Interviewer: The target is a helix-turn-helix type 11 domain-containing protein from Euryarchaeota: MGWRRQFETREKRINELRVLLKQKLNSGRDYFIQELVNDTDIPRSTVERYLYEYLNEEVEIYYEGPLKKIRYKGHGN

The starting antibody Fv is: VH: QVQLVQSGAEVKKPGASVKVSCKAFGYTFTSSIMHWVRQAPGQGLEWVGWIILDTGATNYAQKFQGRVTMTRDTSISTAYMELSRLRSDDTAVYYCARRYIYDPRDIIWGQGTMVTVSS VL: DIQMTQSPSSVSASVGDRVTIACRASESIRFVLNWYQQRPGKAPQLLIYAASKLGSGVPSRFSGSGSGTDFTLTINSLQPEDFATYYCQQRLRSPYTFGGGTKLEIK

Structure prediction before any mutation:
């Protein structure tokens, strides 16, 4: 698999995560990290890395009990 | 290929406002977050805030809350930072810095805009 | 706010030397740290992202390490063009604060 194909896969995955996170505005709730993993079929360690490396302006990551949750903050207030 | 060109130097009196522009040349203006960073003469870098270029959402350092407004016009690929009620300690070079969402290596800086505030 | 402390504030070294610059965060920032190089009269340039990953076109003599609160930038075999000021920046959460800078002077 060439670097171009691998790069295109990463962009697709990051965009998929962004779209799911933006839908939170319509649902009225934050996501659990595991929901993003389940909904995208992206490995959990990769989801977490992408949140911290690519999406850190747009998200806040926090704990609710034992569960790691994500609040989207890219919508204007 | 991607380039940010900022507006020219400004000289202002205390109490005035300044609006700095940052025009992007290239693709993916709306797939980016624009940061603004300033540097007083002989000093370090200070983060001012960001604007998410597709949504217009903003986030400002508390120090500037109430005095800074960041906007963009996607039709001309231009971001703006306006700072009001200027003081002499606002004298600095103001940089725009674009972060491409899909590649954290892709951070491009404008050339800087000197804003001098003097009476 | 997350405070970033750089040390030393300045360092003088010879071509060929190995230089290490430290950056400490007031709380854990995991790996979400960038290093920038700023040459006199120029805008900053990305050097290192995510604590240890090289920016585009950055020579391999630069390396970054650390996680949590303690980070280092290392320049192996210092070159004359490395005369600049170096800044760390945490990017975990706003305000995305910078360290105070380290001015590298070539002897």
């Amino acid at each position: 698999m060439g670097w171009r194909r691998q790069f295109e896969t990463r962009e697709k995955r990051i965009n998929e995560l962004r779209v799911l996170l933006k839908q939170k505005l319509n649902s009225g709730r934050d996501y659990f990290i595991q929901e993003l993993v389940n909904d995208t079929d992206i490995p959990r360690s990769t989801v977490e890395r992408y949140l911290y490396e690519y999406l850190n302006e747009e998200v806040e990551i926090y704990y609710e009990g034992p569960l790691k949750k994500i609040r989207y903050k890219g919508h204007g207030n | 290929q991607v380039q940010l060109v900022q507006s020219g130097a400004e000289v202002k009196k205390p109490g005035a406002s300044v609006k700095v522009s940052c025009k992007a040349f290239g693709y993916t203006f709306t797939s980016s977050i624009m940061h603004w960073v300033r540097q007083a003469p002989g000093q370090g870098l200070e983060w001012v805030g960001w604007i998410i270029l597709d949504t217009g959402a903003t986030n400002y350092a508390q120090k500037f809350q109430g005095r800074v407004t960041m906007t963009r016009d996607t039709s001309i690929s231009t971001a703006y930072m306006e700072l009001s009620r200027l003081r002499s300690d606002d004298t600095a070079v103001y940089y725009c810095a674009r972060r491409y969402i899909y590649d954290p290596r892709d951070i491009i800086w404008g050339q800087g805009t000197m804003v001098t505030v003097s009476s | 706010d997350i405070q970033m402390t750089q040390s030393p504030s300045s360092v003088s070294a010879s071509v060929g030397d190995r230089v290490t610059i430290a950056c400490r965060a007031s709380e854990s920032i995991r790996f979400v740290l960038n290093w920038y190089q700023q040459r006199p009269g120029k805008a900053p340039q990305l050097l290192i992202y995510a604590a240890s990953k090289l920016g585009s076109g950055v020579p391999s003599r630069f390396s970054g390490s650390g996680s949590g609160t303690d980070f280092t930038l290392t320049i192996n075999s210092l070159q004359p063009e490395d005369f600049a000021t170096y800044y760390c920046q945490q990017r975990l959460r706003s305000p995305y604060t910078f360290g105070g800078g380290t001015k590298l002077e070539i002897k």

Designer: All structures and binding effects here are computed rather than measured, so they may be mistaken.

Interviewer: Numbering each chain sequentially, with H: for heavy, L: for light and no prefix for the target, what do H:R99N and H:Y102K do in CDR-H3?

Designer: Computed binding goes down sharply. In the parent, H:R99 forms a salt bridge with E57 and hydrogen-bonds to the Y54 backbone, while H:Y102 lies against helix residues E11, I14 and N15. The mutant cannot be placed reliably, perhaps because it gives up both a charge pair and an aromatic surface.

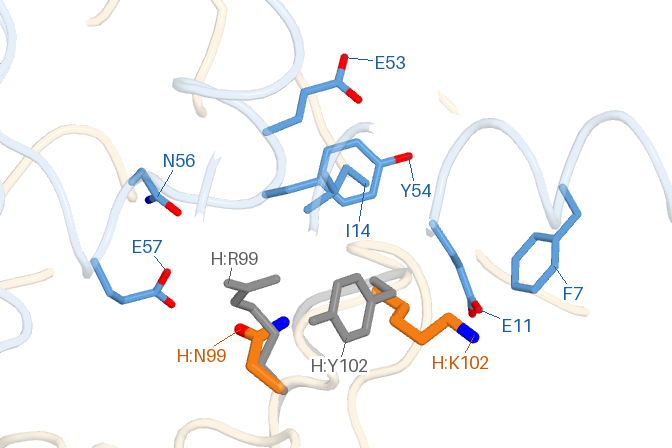
H:R99N and H:Y102K are overlaid on the parent's pose near E11, I14, Y54 and E57, with old side chains gray, new ones orange and target residues blue. Throughout, dashed lines are the polar contacts of just the one model drawn; the description keeps to bonds found in a majority of the models.

Interviewer: What about H:I101L with L:F31M?

Designer: The pair is predicted to be harmless, and the parent stays. H:I101 rests against R18, which leucine only grazes. In CDR-L1, methionine loses the contacts of L:F31 with Y52 and E53, so neither original contact seems essential.

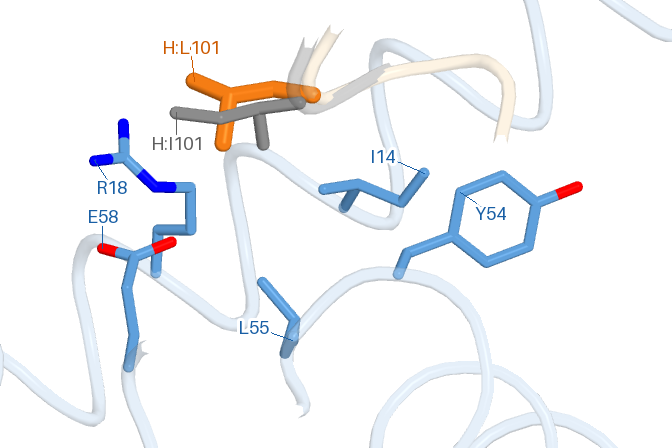
H:I101L is shown among I14, R18, Y54 and E58.

Interviewer: And H:Y102M with H:P104Y?

Designer: The modelled interface deteriorates greatly, leaving no dependable pose. Methionine lacks tyrosine's ring and hydroxyl, and replacing the proline against Y54 adds bulk and frees the backbone. Either could be responsible.

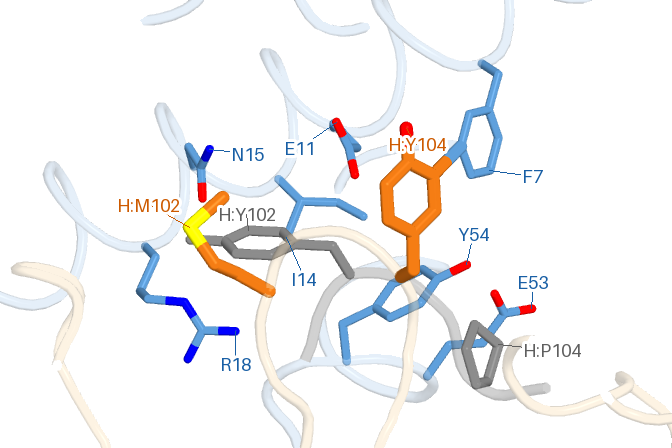
H:Y102M and H:P104Y appear with E11, I14, N15 and Y54.

Interviewer: How do H:Y100A and H:I101L fare?

Designer: They are computed to be very unfavorable, with no trustworthy pose. The leucine is tolerated alongside L:F31M, so suspicion falls on H:Y100A. That tyrosine only brushes E11, so target contacts don't explain the loss; it may support the loop's shape.

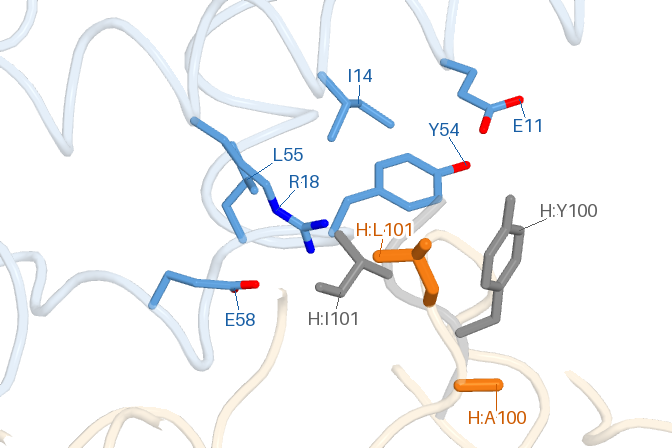
H:Y100A and H:I101L are drawn near E11, I14 and R18.

Interviewer: What happens with H:A57R in CDR-H2, plus H:P104L?

Designer: Computed binding goes up, and this mutant becomes the parent. Where alanine simply touches G74 and H75, the long arginine lies along Y72, H75 and G76 and hydrogen-bonds to the K73 and G74 backbone, chemistry that suits an exposed loop. Leucine keeps proline's Y54 contact and adds E53. Elsewhere, H:T58 gains a hydrogen bond to H75, and L:Y96 to N56 and K73, while H:T55 loses its bond to G74. The two mutations' shares can't be separated.

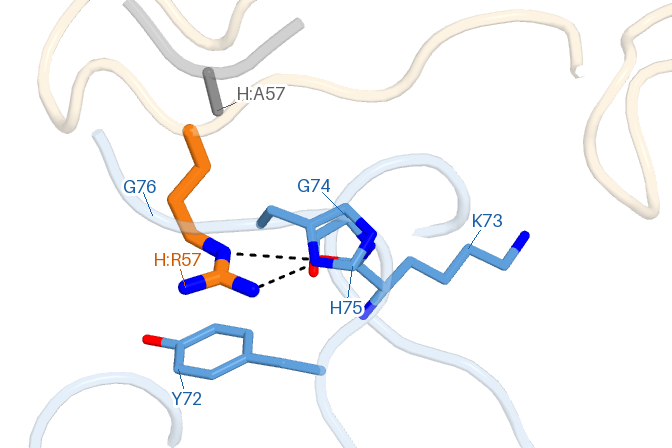
H:A57R is shown beside target residues Y72 to G76.

Interviewer: Suppose those positions change again, to H:R57Q and H:L104H?

Designer: That is predicted to be very harmful, and the pose becomes uncertain. Glutamine is shorter than arginine and has fewer hydrogen-bond donors, while histidine may fit poorly against E53 and Y54.

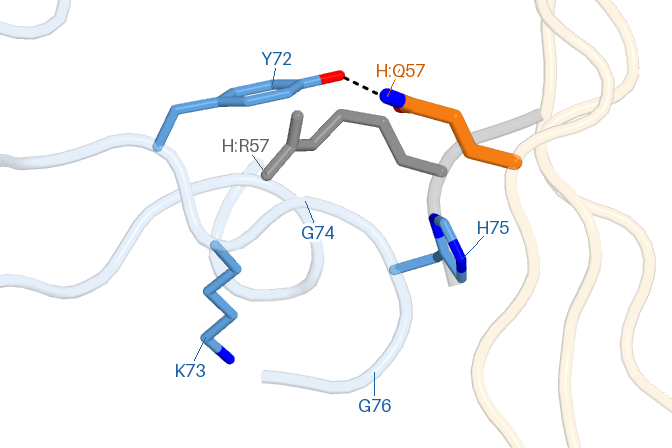
H:R57Q appears with K73, G74, H75 and G76.

Interviewer: What about H:R105K with L:S94D in CDR-L3?

Designer: The modelled interface improves, and both are carried forward. Neither old residue has a steady target contact. The aspartate now forms a salt bridge with K73, whereas the lysine merely skims W3. H:Y102 also gains contact with F7 and a backbone hydrogen bond to R10, though H:I101 slips off R18. The charge pair is a plausible contributor, but no mutant isolates it.

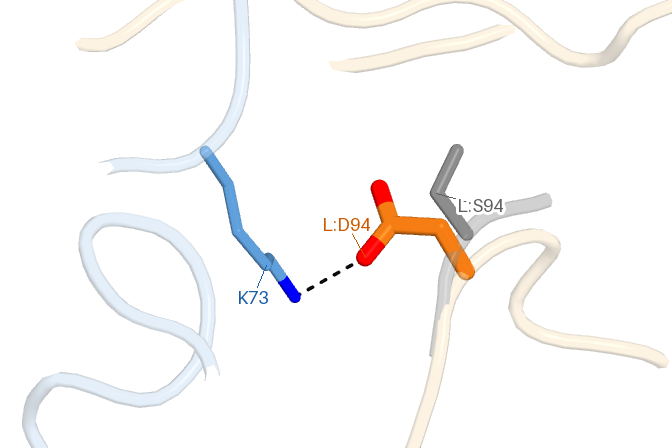
L:S94D is drawn with target residue K73.

Interviewer: How about H:G56K and H:L104S?

Designer: Computed binding hardly moves, so neither is kept. Position H:56 only grazes H75 and N77 with either residue. Serine gives up leucine's Y54 contact but hydrogen-bonds to the E53 backbone, and H:R99 settles against Y54, which may even out the trade.

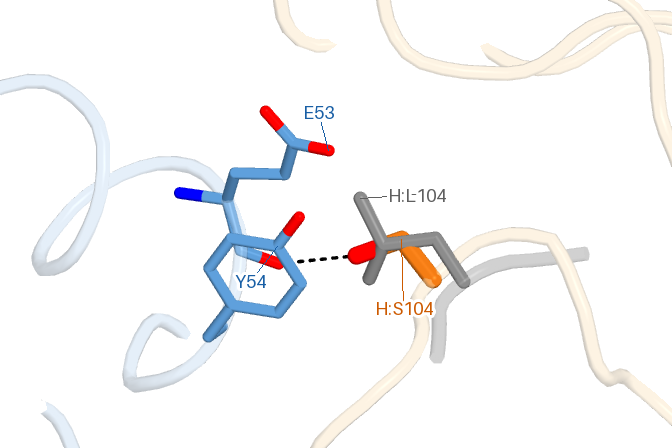
H:L104S is shown beside E53 and Y54.

Interviewer: What do H:Y102L and L:Y96D do?

Designer: They are computed to be strongly unfavorable, and no reliable pose emerges. Leucine cannot reproduce the side-chain hydrogen bond from H:Y102 to N15. L:Y96 bonds to N56 and K73 and leans on E57, so aspartate there probably falls short while bringing negative charge near E57.

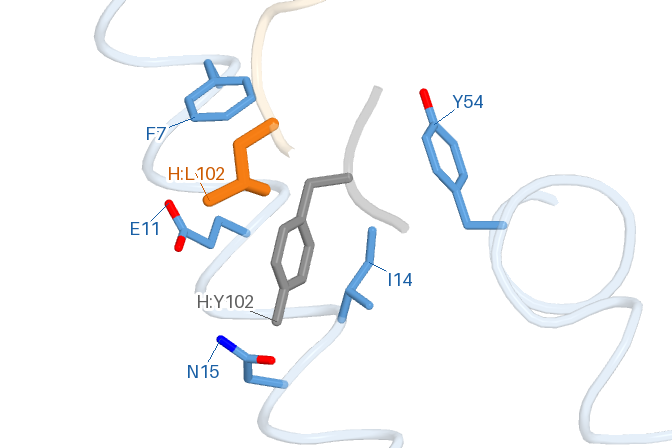
H:Y102L is overlaid on the parent's pose near F7, E11, I14 and N15.

Interviewer: And H:T58P with H:I101H?

Designer: Computed binding falls steeply, without a dependable pose. H:T58 makes a backbone-to-backbone hydrogen bond with H75, and proline, rigid and lacking an amide hydrogen, could disrupt it. Histidine may also sit badly where H:I101 lightly touches I14, R18 and Y54.

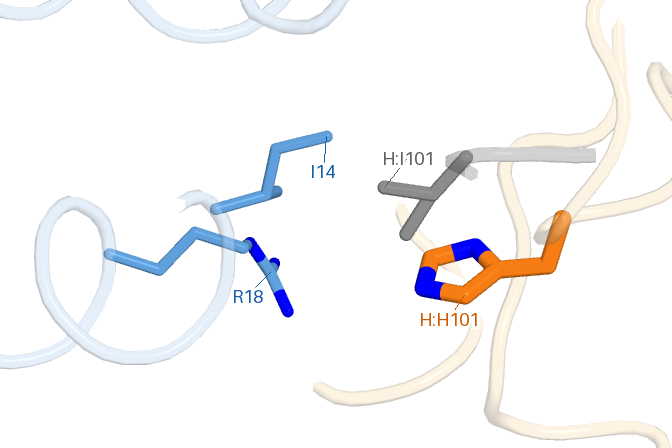
H:I101H is overlaid on the parent's pose beside I14 and R18.

Interviewer: What comes of H:Y102D and L:L92F?

Designer: The pair is predicted to be severely harmful, and its placement is unresolved. Aspartate would replace a broad ring with a negative charge beside E11. Phenylalanine might crowd the spot where L:L92 meets Y52.

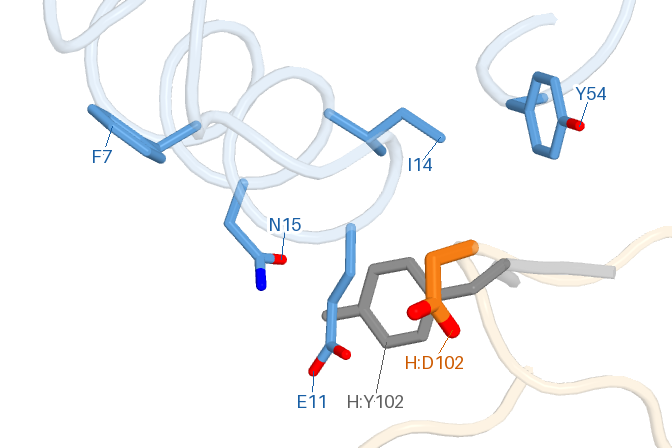
H:Y102D appears among F7, E11, I14 and N15.

Interviewer: How do L:V32L and L:L92N fare?

Designer: Together they are predicted to be helpful, giving a new parent. In CDR-L1, valine scarcely reaches Y52, while leucine, one carbon longer, rests against both Y52 and E53. Asparagine at L:92 gives up its own Y52 contact but keeps the backbone hydrogen bond to N56. H:Y100 also gains contact with F7. Handing Y52 from one loop to the other may give a better fit.

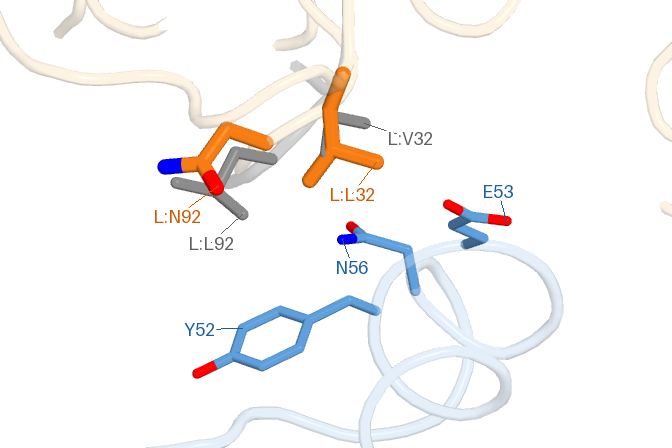
L:V32L and L:L92N are shown with Y52, E53 and N56.

Interviewer: What about H:I33R in CDR-H1, with H:N59Y?

Designer: The modelled interface deteriorates badly. Arginine keeps isoleucine's E57 contact and adds a salt bridge to E58, but sits close to the positive R18. Tyrosine touches G74 just as asparagine does, and H:Y100 loses F7. Repulsion may outweigh the new salt bridge, although the tyrosine could share the blame.

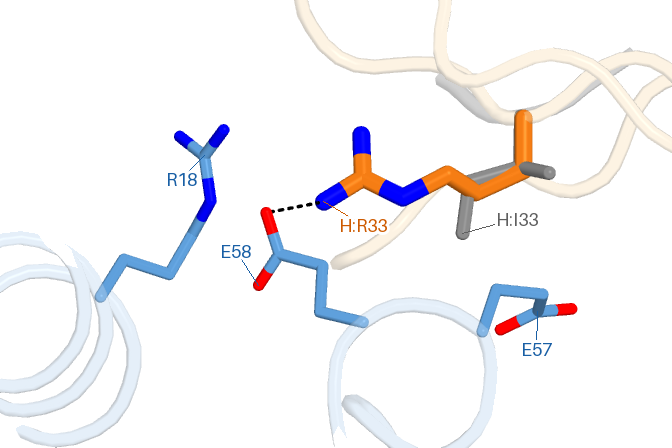
H:I33R is drawn among R18, E57 and E58.

Interviewer: And H:Y102N with H:L104I?

Designer: Computed binding drops a long way, and the mutant finds no reliable pose. Asparagine is probably too small to span F7, E11, I14 and N15. Isoleucine branches nearer the backbone than leucine, which might disturb the fit at E53 and Y54.

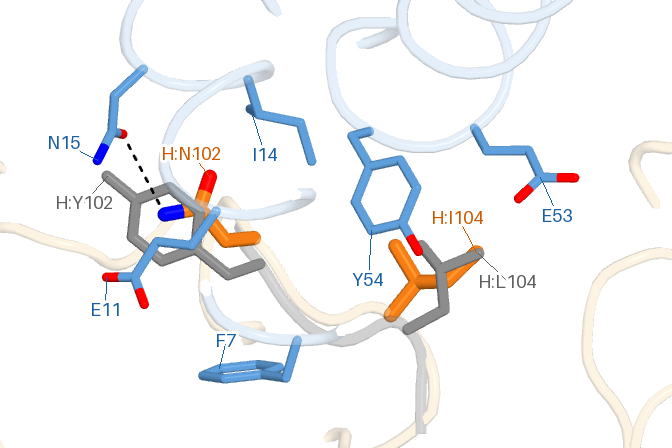
H:Y102N and H:L104I appear with F7, I14, N15, E53 and Y54.

Interviewer: What happens with L:R91K and L:Y96W?

Designer: They are computed to be unfavorable. Lysine keeps the backbone hydrogen bond to N56 and adds a bond to the E53 backbone, but loses arginine's salt bridge with E57. Tryptophan loses tyrosine's hydrogen bonds to N56 and K73 and hardly meets E57. Preserving charge and aromaticity seems insufficient here.

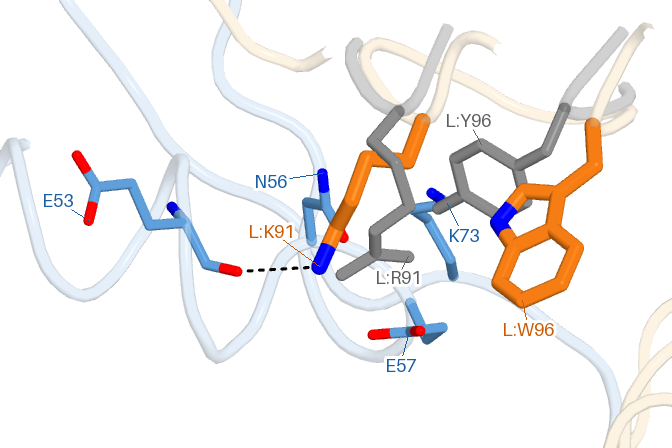
L:R91K and L:Y96W are shown near E53, N56, E57 and K73.

Interviewer: How about H:I101R and H:D103N?

Designer: They are predicted to be harmless, with no gain, so the parent stands. Arginine lies more fully against I14 and R18 than isoleucine does, but repulsion from R18 may cancel that benefit. Position H:103 makes only glancing contact either way.

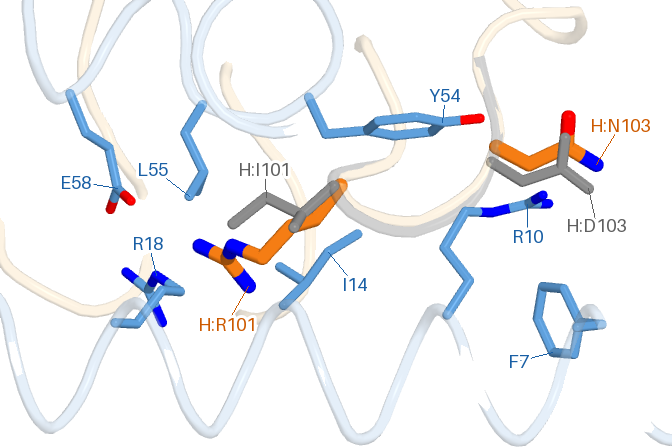
H:I101R and H:D103N are drawn with R10, I14, R18 and Y54.

Interviewer: What do H:N59S and H:Y102Q do?

Designer: The modelled interface deteriorates greatly. Glutamine still touches E11 and I14 and hydrogen-bonds to N15, but loses the packing against F7 and N15 and the backbone bond to R10. Serine loosens the G74 contact, while H:Y100 loses F7 and L:L32 loses Y52. This suggests that the N15 bond cannot stand in for the ring.

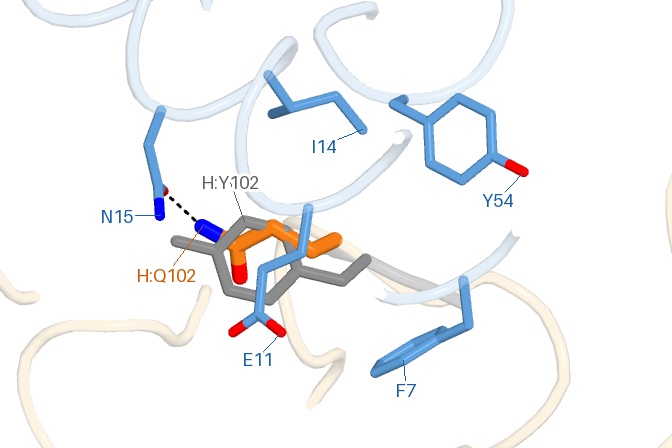
H:Y102Q appears beside F7, E11, I14 and N15.

Interviewer: Which design comes out best overall?

Designer: The one carrying H:A57R, H:P104L, H:R105K, L:V32L, L:L92N and L:S94D. Its computed binding is far better than the starting design's, and its interface is modelled with confidence.

Its sequence is: VH: QVQLVQSGAEVKKPGASVKVSCKAFGYTFTSSIMHWVRQAPGQGLEWVGWIILDTGRTNYAQKFQGRVTMTRDTSISTAYMELSRLRSDDTAVYYCARRYIYDLKDIIWGQGTMVTVSS VL: DIQMTQSPSSVSASVGDRVTIACRASESIRFLLNWYQQRPGKAPQLLIYAASKLGSGVPSRFSGSGSGTDFTLTINSLQPEDFATYYCQQRNRDPYTFGGGTKLEIK

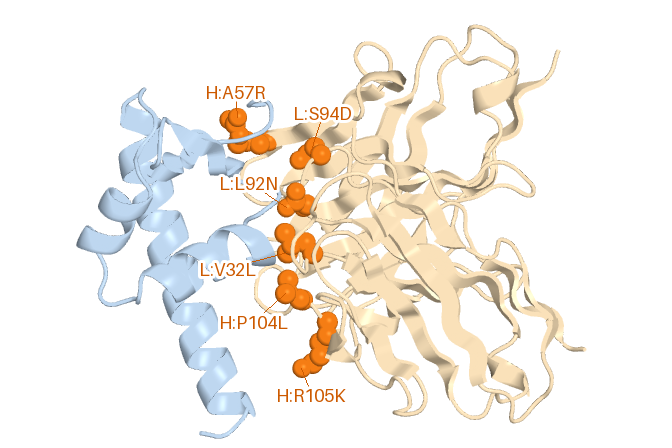
The final complex shows the target in pale blue and the binder in pale orange, with mutated side chains as orange spheres.

Interviewer: So what does this target want from a binder?

Designer: The predictions favor tyrosine at H:102, spread across F7, E11, I14 and N15. Every mutant replacing it does far worse, though each carries a second mutation. Around E57 they favor arginines at H:99 and L:91, with tyrosine at L:96 bonding to N56 and K73. The K73 to G76 loop suits arginine at H:57, a backbone free to hydrogen-bond at H:58, and aspartate at L:94. Along Y52 to Y54, leucines at L:32 and H:104 fit well, the former paired with asparagine at L:92, and serine appears tolerable at H:104.

The predictions argue against stripping the rings from H:100 or H:102, putting proline at H:58, or placing arginine at H:33 beside R18. Even conservative swaps look risky when they break the polar network around N56, E57 and K73.